Scientist: The target is an actinomycete protein of the 4'-phosphopantetheinyl transferase superfamily. The site spans several strands and neighbouring helices and loops.

Target sequence: MSVRIGVDACDLTLLARQLQSPTAARFLSNTFTEGELQYCQGRADRLGVRWAAKEAVAKAVGSGFRGLSPQQIEIRREPGGRPWVHATTGLPWPDDAHLWEWSVSLGHETDLAIAAAIAVLPTQSSRTPLEERNSR

Starting minibinder, 80 residues: MLELNVNTPFENGATIEIRLPEGAAAELKKLTPAEVAKYIAKGIVAYDKDGKRIPIKVDETPPSPSLQELIEELEAEDDE

Predicted starting complex, target first:
Amino acid sequence: MSVRIGVDACDLTLLARQLQSPTAARFLSNTFTEGELQYCQGRADRLGVRWAAKEAVAKAVGSGFRGLSPQQIEIRREPGGRPWVHATTGLPWPDDAHLWEWSVSLGHETDLAIAAAIAVLPTQSSRTPLEERNSR
Amino acid sequence: MLELNVNTPFENGATIEIRLPEGAAAELKKLTPAEVAKYIAKGIVAYDKDGKRIPIKVDETPPSPSLQELIEELEAEDDE
């Protein structure tokens, strides 16, 4: 049984400043999904926890954003519900990490957004060596 | 205050807890993002379905671009 974690934090003061800059639109469109932008409505606290969550996920995968873009990781929330991780685009993540069982936790204070991403790797179906590359 | 809750149990029965001491929010404000990550990671504990502690792989967290670094990269691309 393997558990992977990533934790990251986002400076909300820096993010709020970025949202006022001439590059804000490009930052947002390169970093967040359309669904996230619609949910966040330009709020730095909502955007910040999602950025921190994307970084935390990338850390838990072990790749950072090499081979995994921030837009492939969507942090969704149902009304009144907990946040959850959605793999967008249909493109696989490194090591098929999009198939791991994910949980994410978000929190923020005045100037800081924090996220923890936790993944449990499948232990039963992936213990035999033939499974993860069979699709070729 | 920071409420960091994990959706548990996982399908394999594992549970995860994230615990922060009282006053963590004030302390976290004084830390770099990397220090914050280490501080919170120390509060993460995993248990199997029988309640026994299981190991967590934390020691190989790769560097990620900070928010500042990402912003600088985007500005450089726009300034071409």

Colleague: Every structure and outcome here is computed, with nothing measured experimentally.

Scientist: Imagine the binder with p.Asn12Val + p.Ser66Asn + p.Leu70Asn. How would its affinity compare?

Colleague: It is predicted to be lower, so the starting design stays. Originally, binder Asn12 meets target Met1, Ser66 grazes target Glu55, and Leu70, in helix 3, rests against target Phe27 and Trp51. Polar asparagine may suit those aromatic rings poorly, but the variant has no reliable pose, and the substitutions cannot be separated.

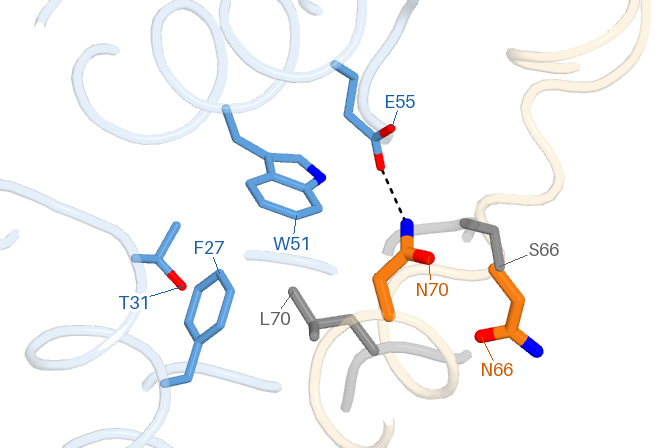
p.Leu70Asn + p.Ser66Asn near target Phe27, Trp51 and Glu55, with old side chains gray, new ones orange and target residues blue. The close-ups each come from a single predicted structure, whose polar contacts are dashed; some don't hold up in repeat predictions, and the text doesn't count them.

Scientist: Does p.Ile40Leu weaken the interaction?

Colleague: Yes, in the prediction. Binder Ile40, in helix 2, lies against target Val7 and Ile114, while the leucine version cannot be placed with confidence. Both side chains are hydrophobic and equal in size, so branching probably matters here.

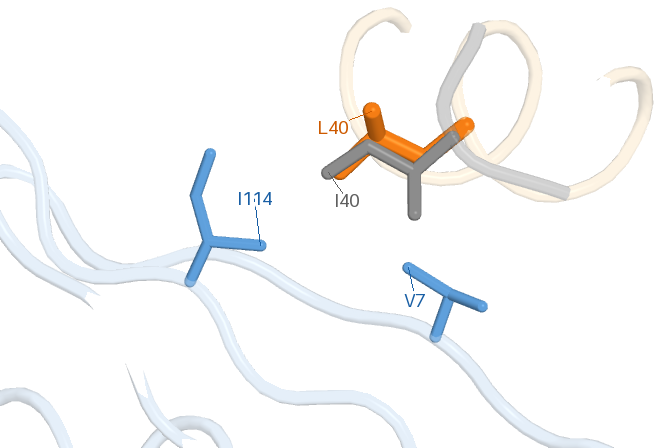
p.Ile40Leu beside target Val7 and Ile114.

Scientist: Would p.Ala41His + p.Ile56Met + p.Asp78Glu be a gain or a loss?

Colleague: A predicted loss. Binder Ala41 skims target Ile5 and Val7, Ile56 contacts target Ile5, and Asp78 forms a salt bridge with target Arg26. Glutamate keeps the charge, whereas histidine might crowd the target strand, but the new pose is too uncertain to assign blame.

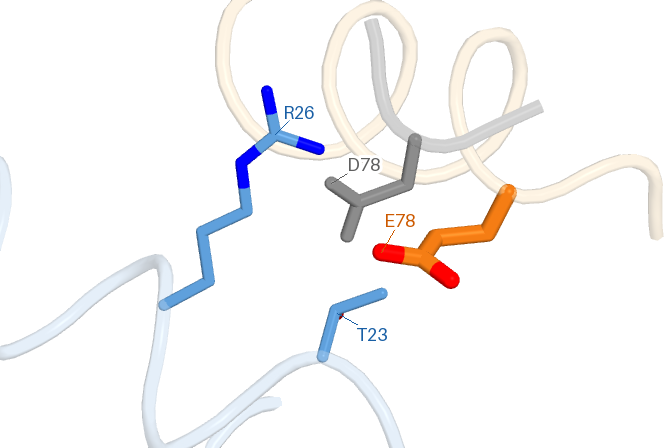
p.Asp78Glu near target Thr23 and Arg26.

Scientist: How would affinity compare with only p.Pro33Val?

Colleague: It is expected to be roughly unchanged. In binder helix 2, valine settles against target Ala9, which proline only brushes, and binder Glu77 gains a salt bridge to target Arg26. The added contacts bring no clear benefit, so proline stays.

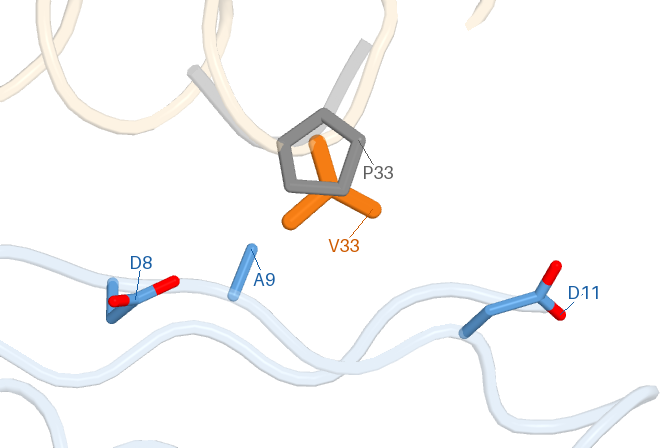
p.Pro33Val beside target Asp8, Ala9 and Asp11.

Scientist: Does p.Glu11Lys + p.Ser64Lys + p.Ile71Met weaken the interaction?

Colleague: No, modelled binding is essentially unaffected, and the set is not kept. Binder Lys11 removes a like-charge pairing with target Glu101 and retains the backbone hydrogen bond. Binder position 64 remains peripheral, while Met71 keeps target Gln18 and trades target Leu14 for Thr23 and Phe27. The effects could be small or could cancel.

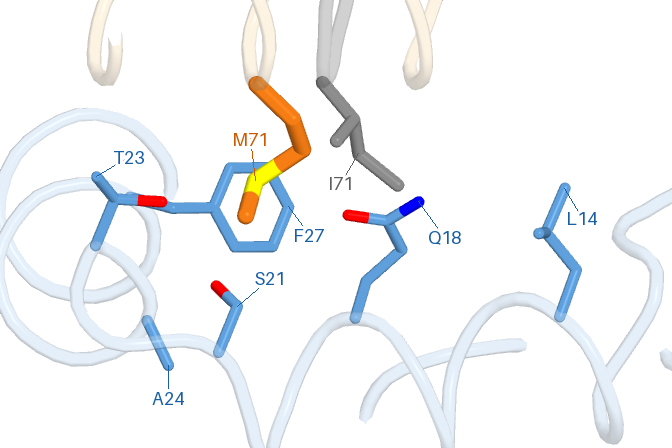
p.Ile71Met among target Leu14, Gln18, Thr23 and Phe27.

Scientist: Is p.Lys29Asp + p.Ser66Asn + p.Leu74Met a gain or a loss?

Colleague: A computed loss, with no dependable pose. Beforehand, binder Lys29 and Ser66 just reach target Thr110 and Glu55 respectively, and Leu74 leans on target Phe27. Two losing rounds now share p.Ser66Asn, though neither isolates it.

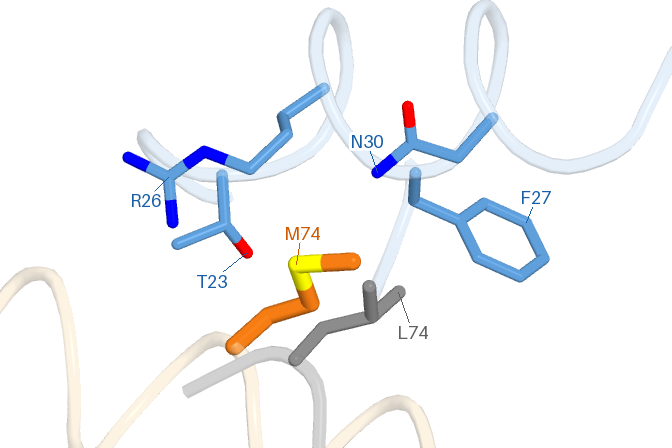
p.Leu74Met near target Thr23, Arg26, Phe27 and Asn30.

Scientist: Suppose the binder carries p.Asn5His + p.Pro62Lys + p.Asp78Thr. How does it compare?

Colleague: Predicted affinity is comparable, so nothing carries forward. Binder His5 preserves a backbone hydrogen bond to target Ser105. Binder Lys62 gives up proline's packing against target Lys59 and Gly62 and approaches the target's likewise positive Arg66. Binder Thr78 hydrogen-bonds to target Arg26 in place of the salt bridge. New contact between binder Leu67 and target Trp51 may offset those apparent costs.

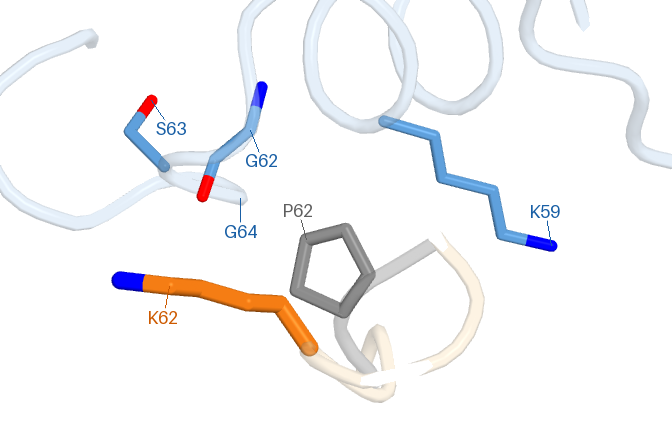
p.Pro62Lys beside target Lys59, Gly62, Ser63 and Gly64.

Scientist: Does p.Val6Ser weaken binding?

Colleague: No, the prediction hardly moves, and valine stays. Serine loses this loop position's hydrophobic contact with target Ile118. Nearby, binder Glu3 gains a backbone hydrogen bond to target Ser105 as Asn7 loses one to target Ser103, suggesting that the loop can adjust.

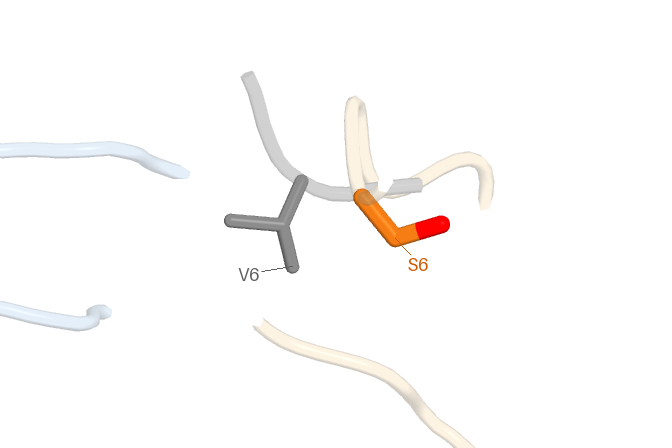
p.Val6Ser, with the old binder laid onto the new pose and no target residue close enough to draw.

Scientist: Would p.Leu74Ile be a gain or a loss?

Colleague: Neither, as modelled. In binder helix 3, isoleucine keeps target Phe27 and adds target Thr23 and Arg26. Either hydrophobic shape seems acceptable there, and leucine stays.

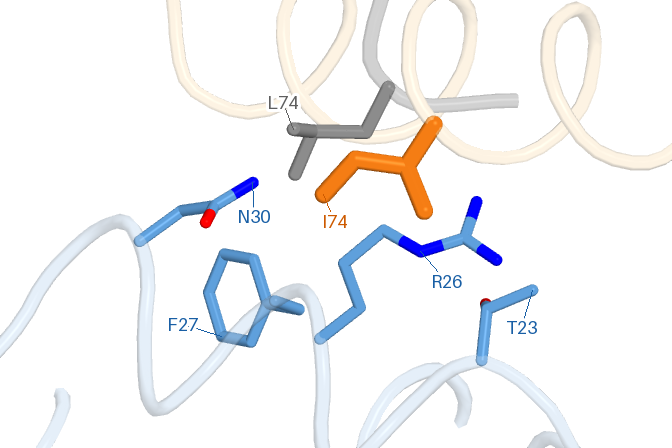
p.Leu74Ile beside target Thr23, Arg26 and Phe27.

Scientist: Imagine p.Asn7Phe + p.Phe10Leu + p.Ala41Ser. What happens to affinity?

Colleague: It is predicted to fall. Binder Asn7 originally hydrogen-bonds to target Arg82 and, through the backbone, Ser103. Binder Phe10 covers target Glu101, Ser103, Ile118 and Val120, while Ala41 scarcely reaches the target. Removing a polar side chain and a broad ring could both hurt, but no trustworthy pose shows what replaces their contacts.

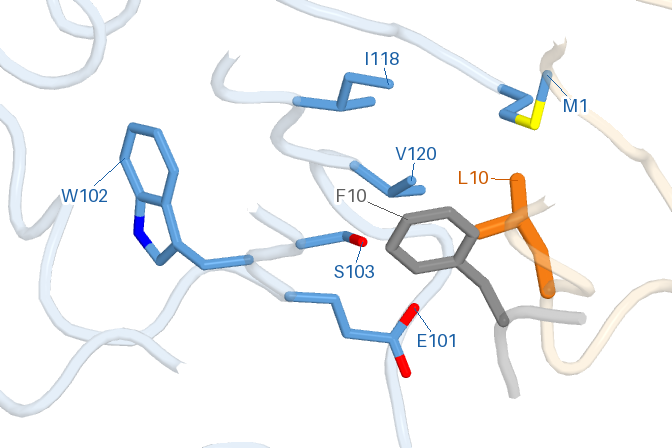
p.Phe10Leu near target Glu101, Ser103, Ile118 and Val120.

Scientist: Does p.Ile16Leu weaken the interaction?

Colleague: Yes, computed binding is weaker. Binder Ile16, in strand 1, touches target Ile118, and the variant's placement is uncertain. Side chains branched at the beta carbon tend to favor strands, which may explain leucine's disadvantage.

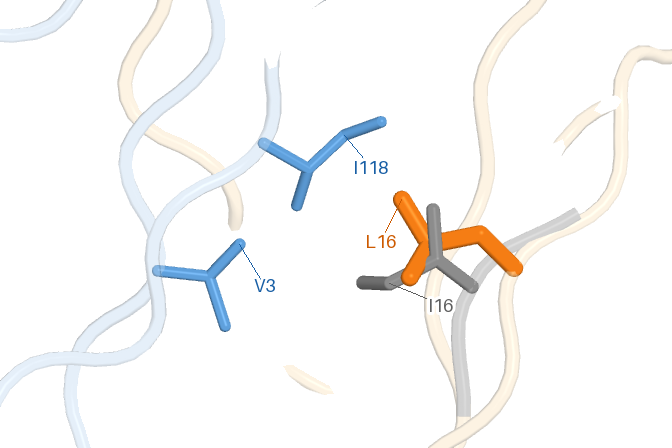
p.Ile16Leu beside target Val3 and Ile118.

Scientist: Would p.Ile16Val + p.Glu60His + p.Pro63Val be a gain or a loss?

Colleague: A large predicted gain, making this the best design so far. Binder Val16 remains beta-branched and keeps target Ile118, while position 60 has no steady contact before or after. In the binder's loop, Pro63 only grazes target Arg66, but Val63 nestles against target Ala58, Lys59, Gly64 and Phe65. That nonpolar packing is a plausible cause, although no round isolates it. Binder Leu67 also gains target Trp51, and Glu77 pairs with target Arg26.

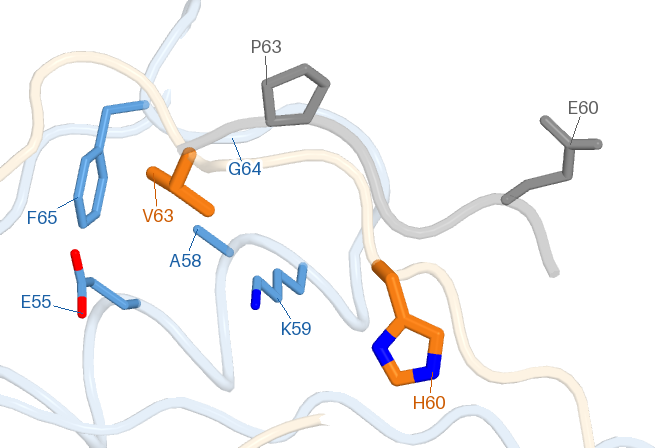
p.Pro63Val + p.Glu60His with target Ala58, Lys59, Gly64 and Phe65.

Scientist: With those substitutions carried forward, how would p.Ile56Ala compare?

Colleague: Lower affinity is expected, so isoleucine stays. This binder loop position touches target Val3 and Ile5 either way, so the contacts do not explain the drop. Alanine may simply bury less hydrophobic surface.

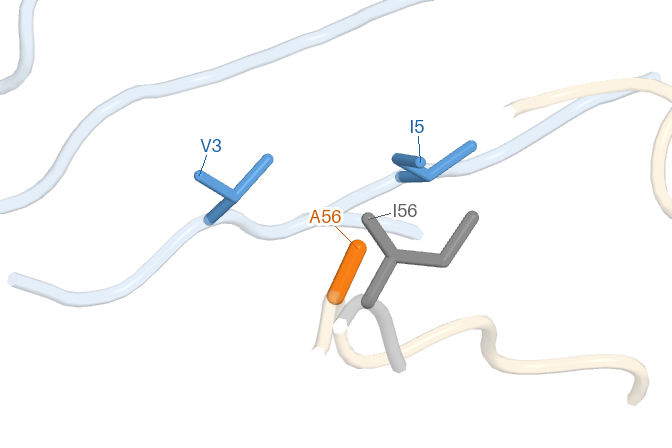
p.Ile56Ala beside target Val3 and Ile5.

Scientist: Does p.Leu67Gly weaken the interaction?

Colleague: Yes, greatly, according to the prediction. Binder Leu67, in helix 3, sits among target Leu14, Leu15, Phe27 and Trp51, whereas glycine merely brushes target Trp51 and Glu55. It probably leaves that hydrophobic patch unfilled and may loosen the helix.

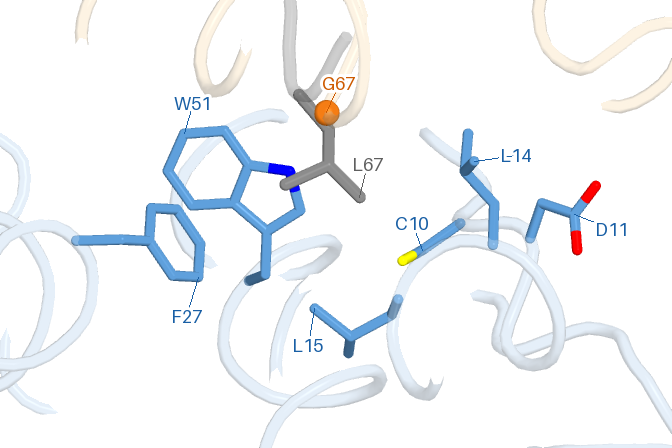
p.Leu67Gly among target Leu14, Leu15, Phe27 and Trp51.

Scientist: Is p.Ile40Arg a gain or a loss?

Colleague: A large modelled loss. In the best design so far, binder Ile40 contacts target Val7, and the arginine version finds no convincing pose. A long, charged side chain presumably fits this nonpolar surface badly, especially where even leucine is disfavored.

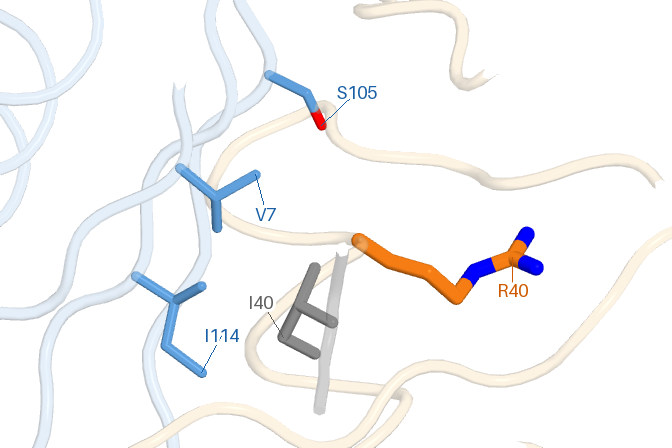
p.Ile40Arg laid onto the earlier design's pose, near target Val7, Ser105 and Ile114.

Scientist: Picture p.Ala14Gln + p.Ile18Leu + p.Val63His. How would affinity compare?

Colleague: It is predicted to be far lower. Binder Gln14 keeps target Met1 and adds Val120, while Leu18 loses a faint contact with target Ala116. Binder His63 touches target Ser63 and Gly64, giving up Ala58, Lys59 and Phe65. The larger, more polar ring may fit poorly, but the other substitutions could contribute, and binder Asn7 also loses contacts with target Arg82 and Ser103.

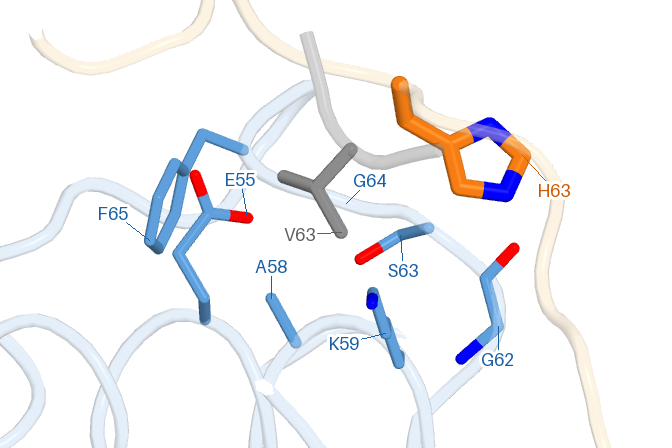
p.Val63His near target Ala58, Lys59, Ser63, Gly64 and Phe65.

Scientist: Does p.Glu11Lys alone weaken the interaction?

Colleague: No, the predicted interaction tightens, and the substitution is kept. Binder Lys11 retains the loop's backbone hydrogen bond to target Glu101 and now rests against that residue. Relief of repulsion between glutamates is the likely reason, though no salt bridge appears. Its earlier, neutral round involved two other substitutions and a different parent design, which may have masked the benefit.

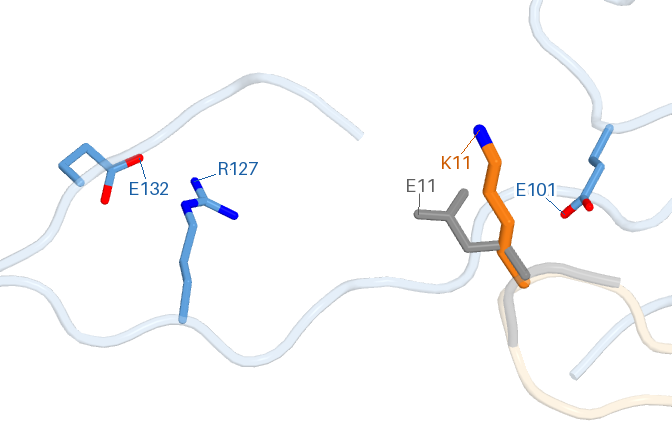
p.Glu11Lys with target Glu101, Arg127 and Glu132.

Scientist: Which design is best overall?

Colleague: The one carrying p.Glu11Lys + p.Ile16Val + p.Glu60His + p.Pro63Val. It is predicted to bind far better than the start, with a confidently modelled interface.

Final sequence: MLELNVNTPFKNGATVEIRLPEGAAAELKKLTPAEVAKYIAKGIVAYDKDGKRIPIKVDHTPVSPSLQELIEELEAEDDE

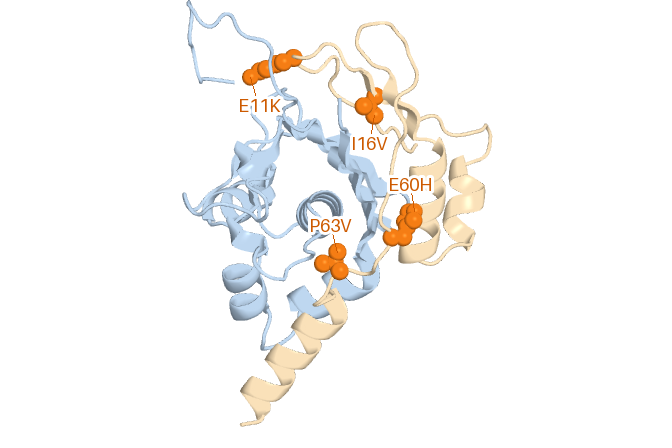
The final complex, with the target pale blue, the binder pale orange and side chains that differ from the start as orange spheres.

Scientist: What does this target want from a binder?

Colleague: The predictions favor well-fitted hydrophobic side chains on two surfaces. Against the target's helices, binder Leu67 fills the patch around target Phe27 and Trp51. Along the strands, they favor binder Ile40 on target Val7, Ile56 on target Ile5, and a beta-branched residue at 16 on target Ile118. Beside target Glu101, they prefer lysine to glutamate at binder position 11.

Combined substitutions give more tentative support to the binder's compact Val63, hydrophobic Leu70, aromatic Phe10 and hydrogen-bonding Asn7. Binder positions 6, 33 and 74 tolerate some change. The predictions argue against shrinking binder residues 56 or 67, putting arginine at 40, or assuming that leucine can replace isoleucine at 16 or 40.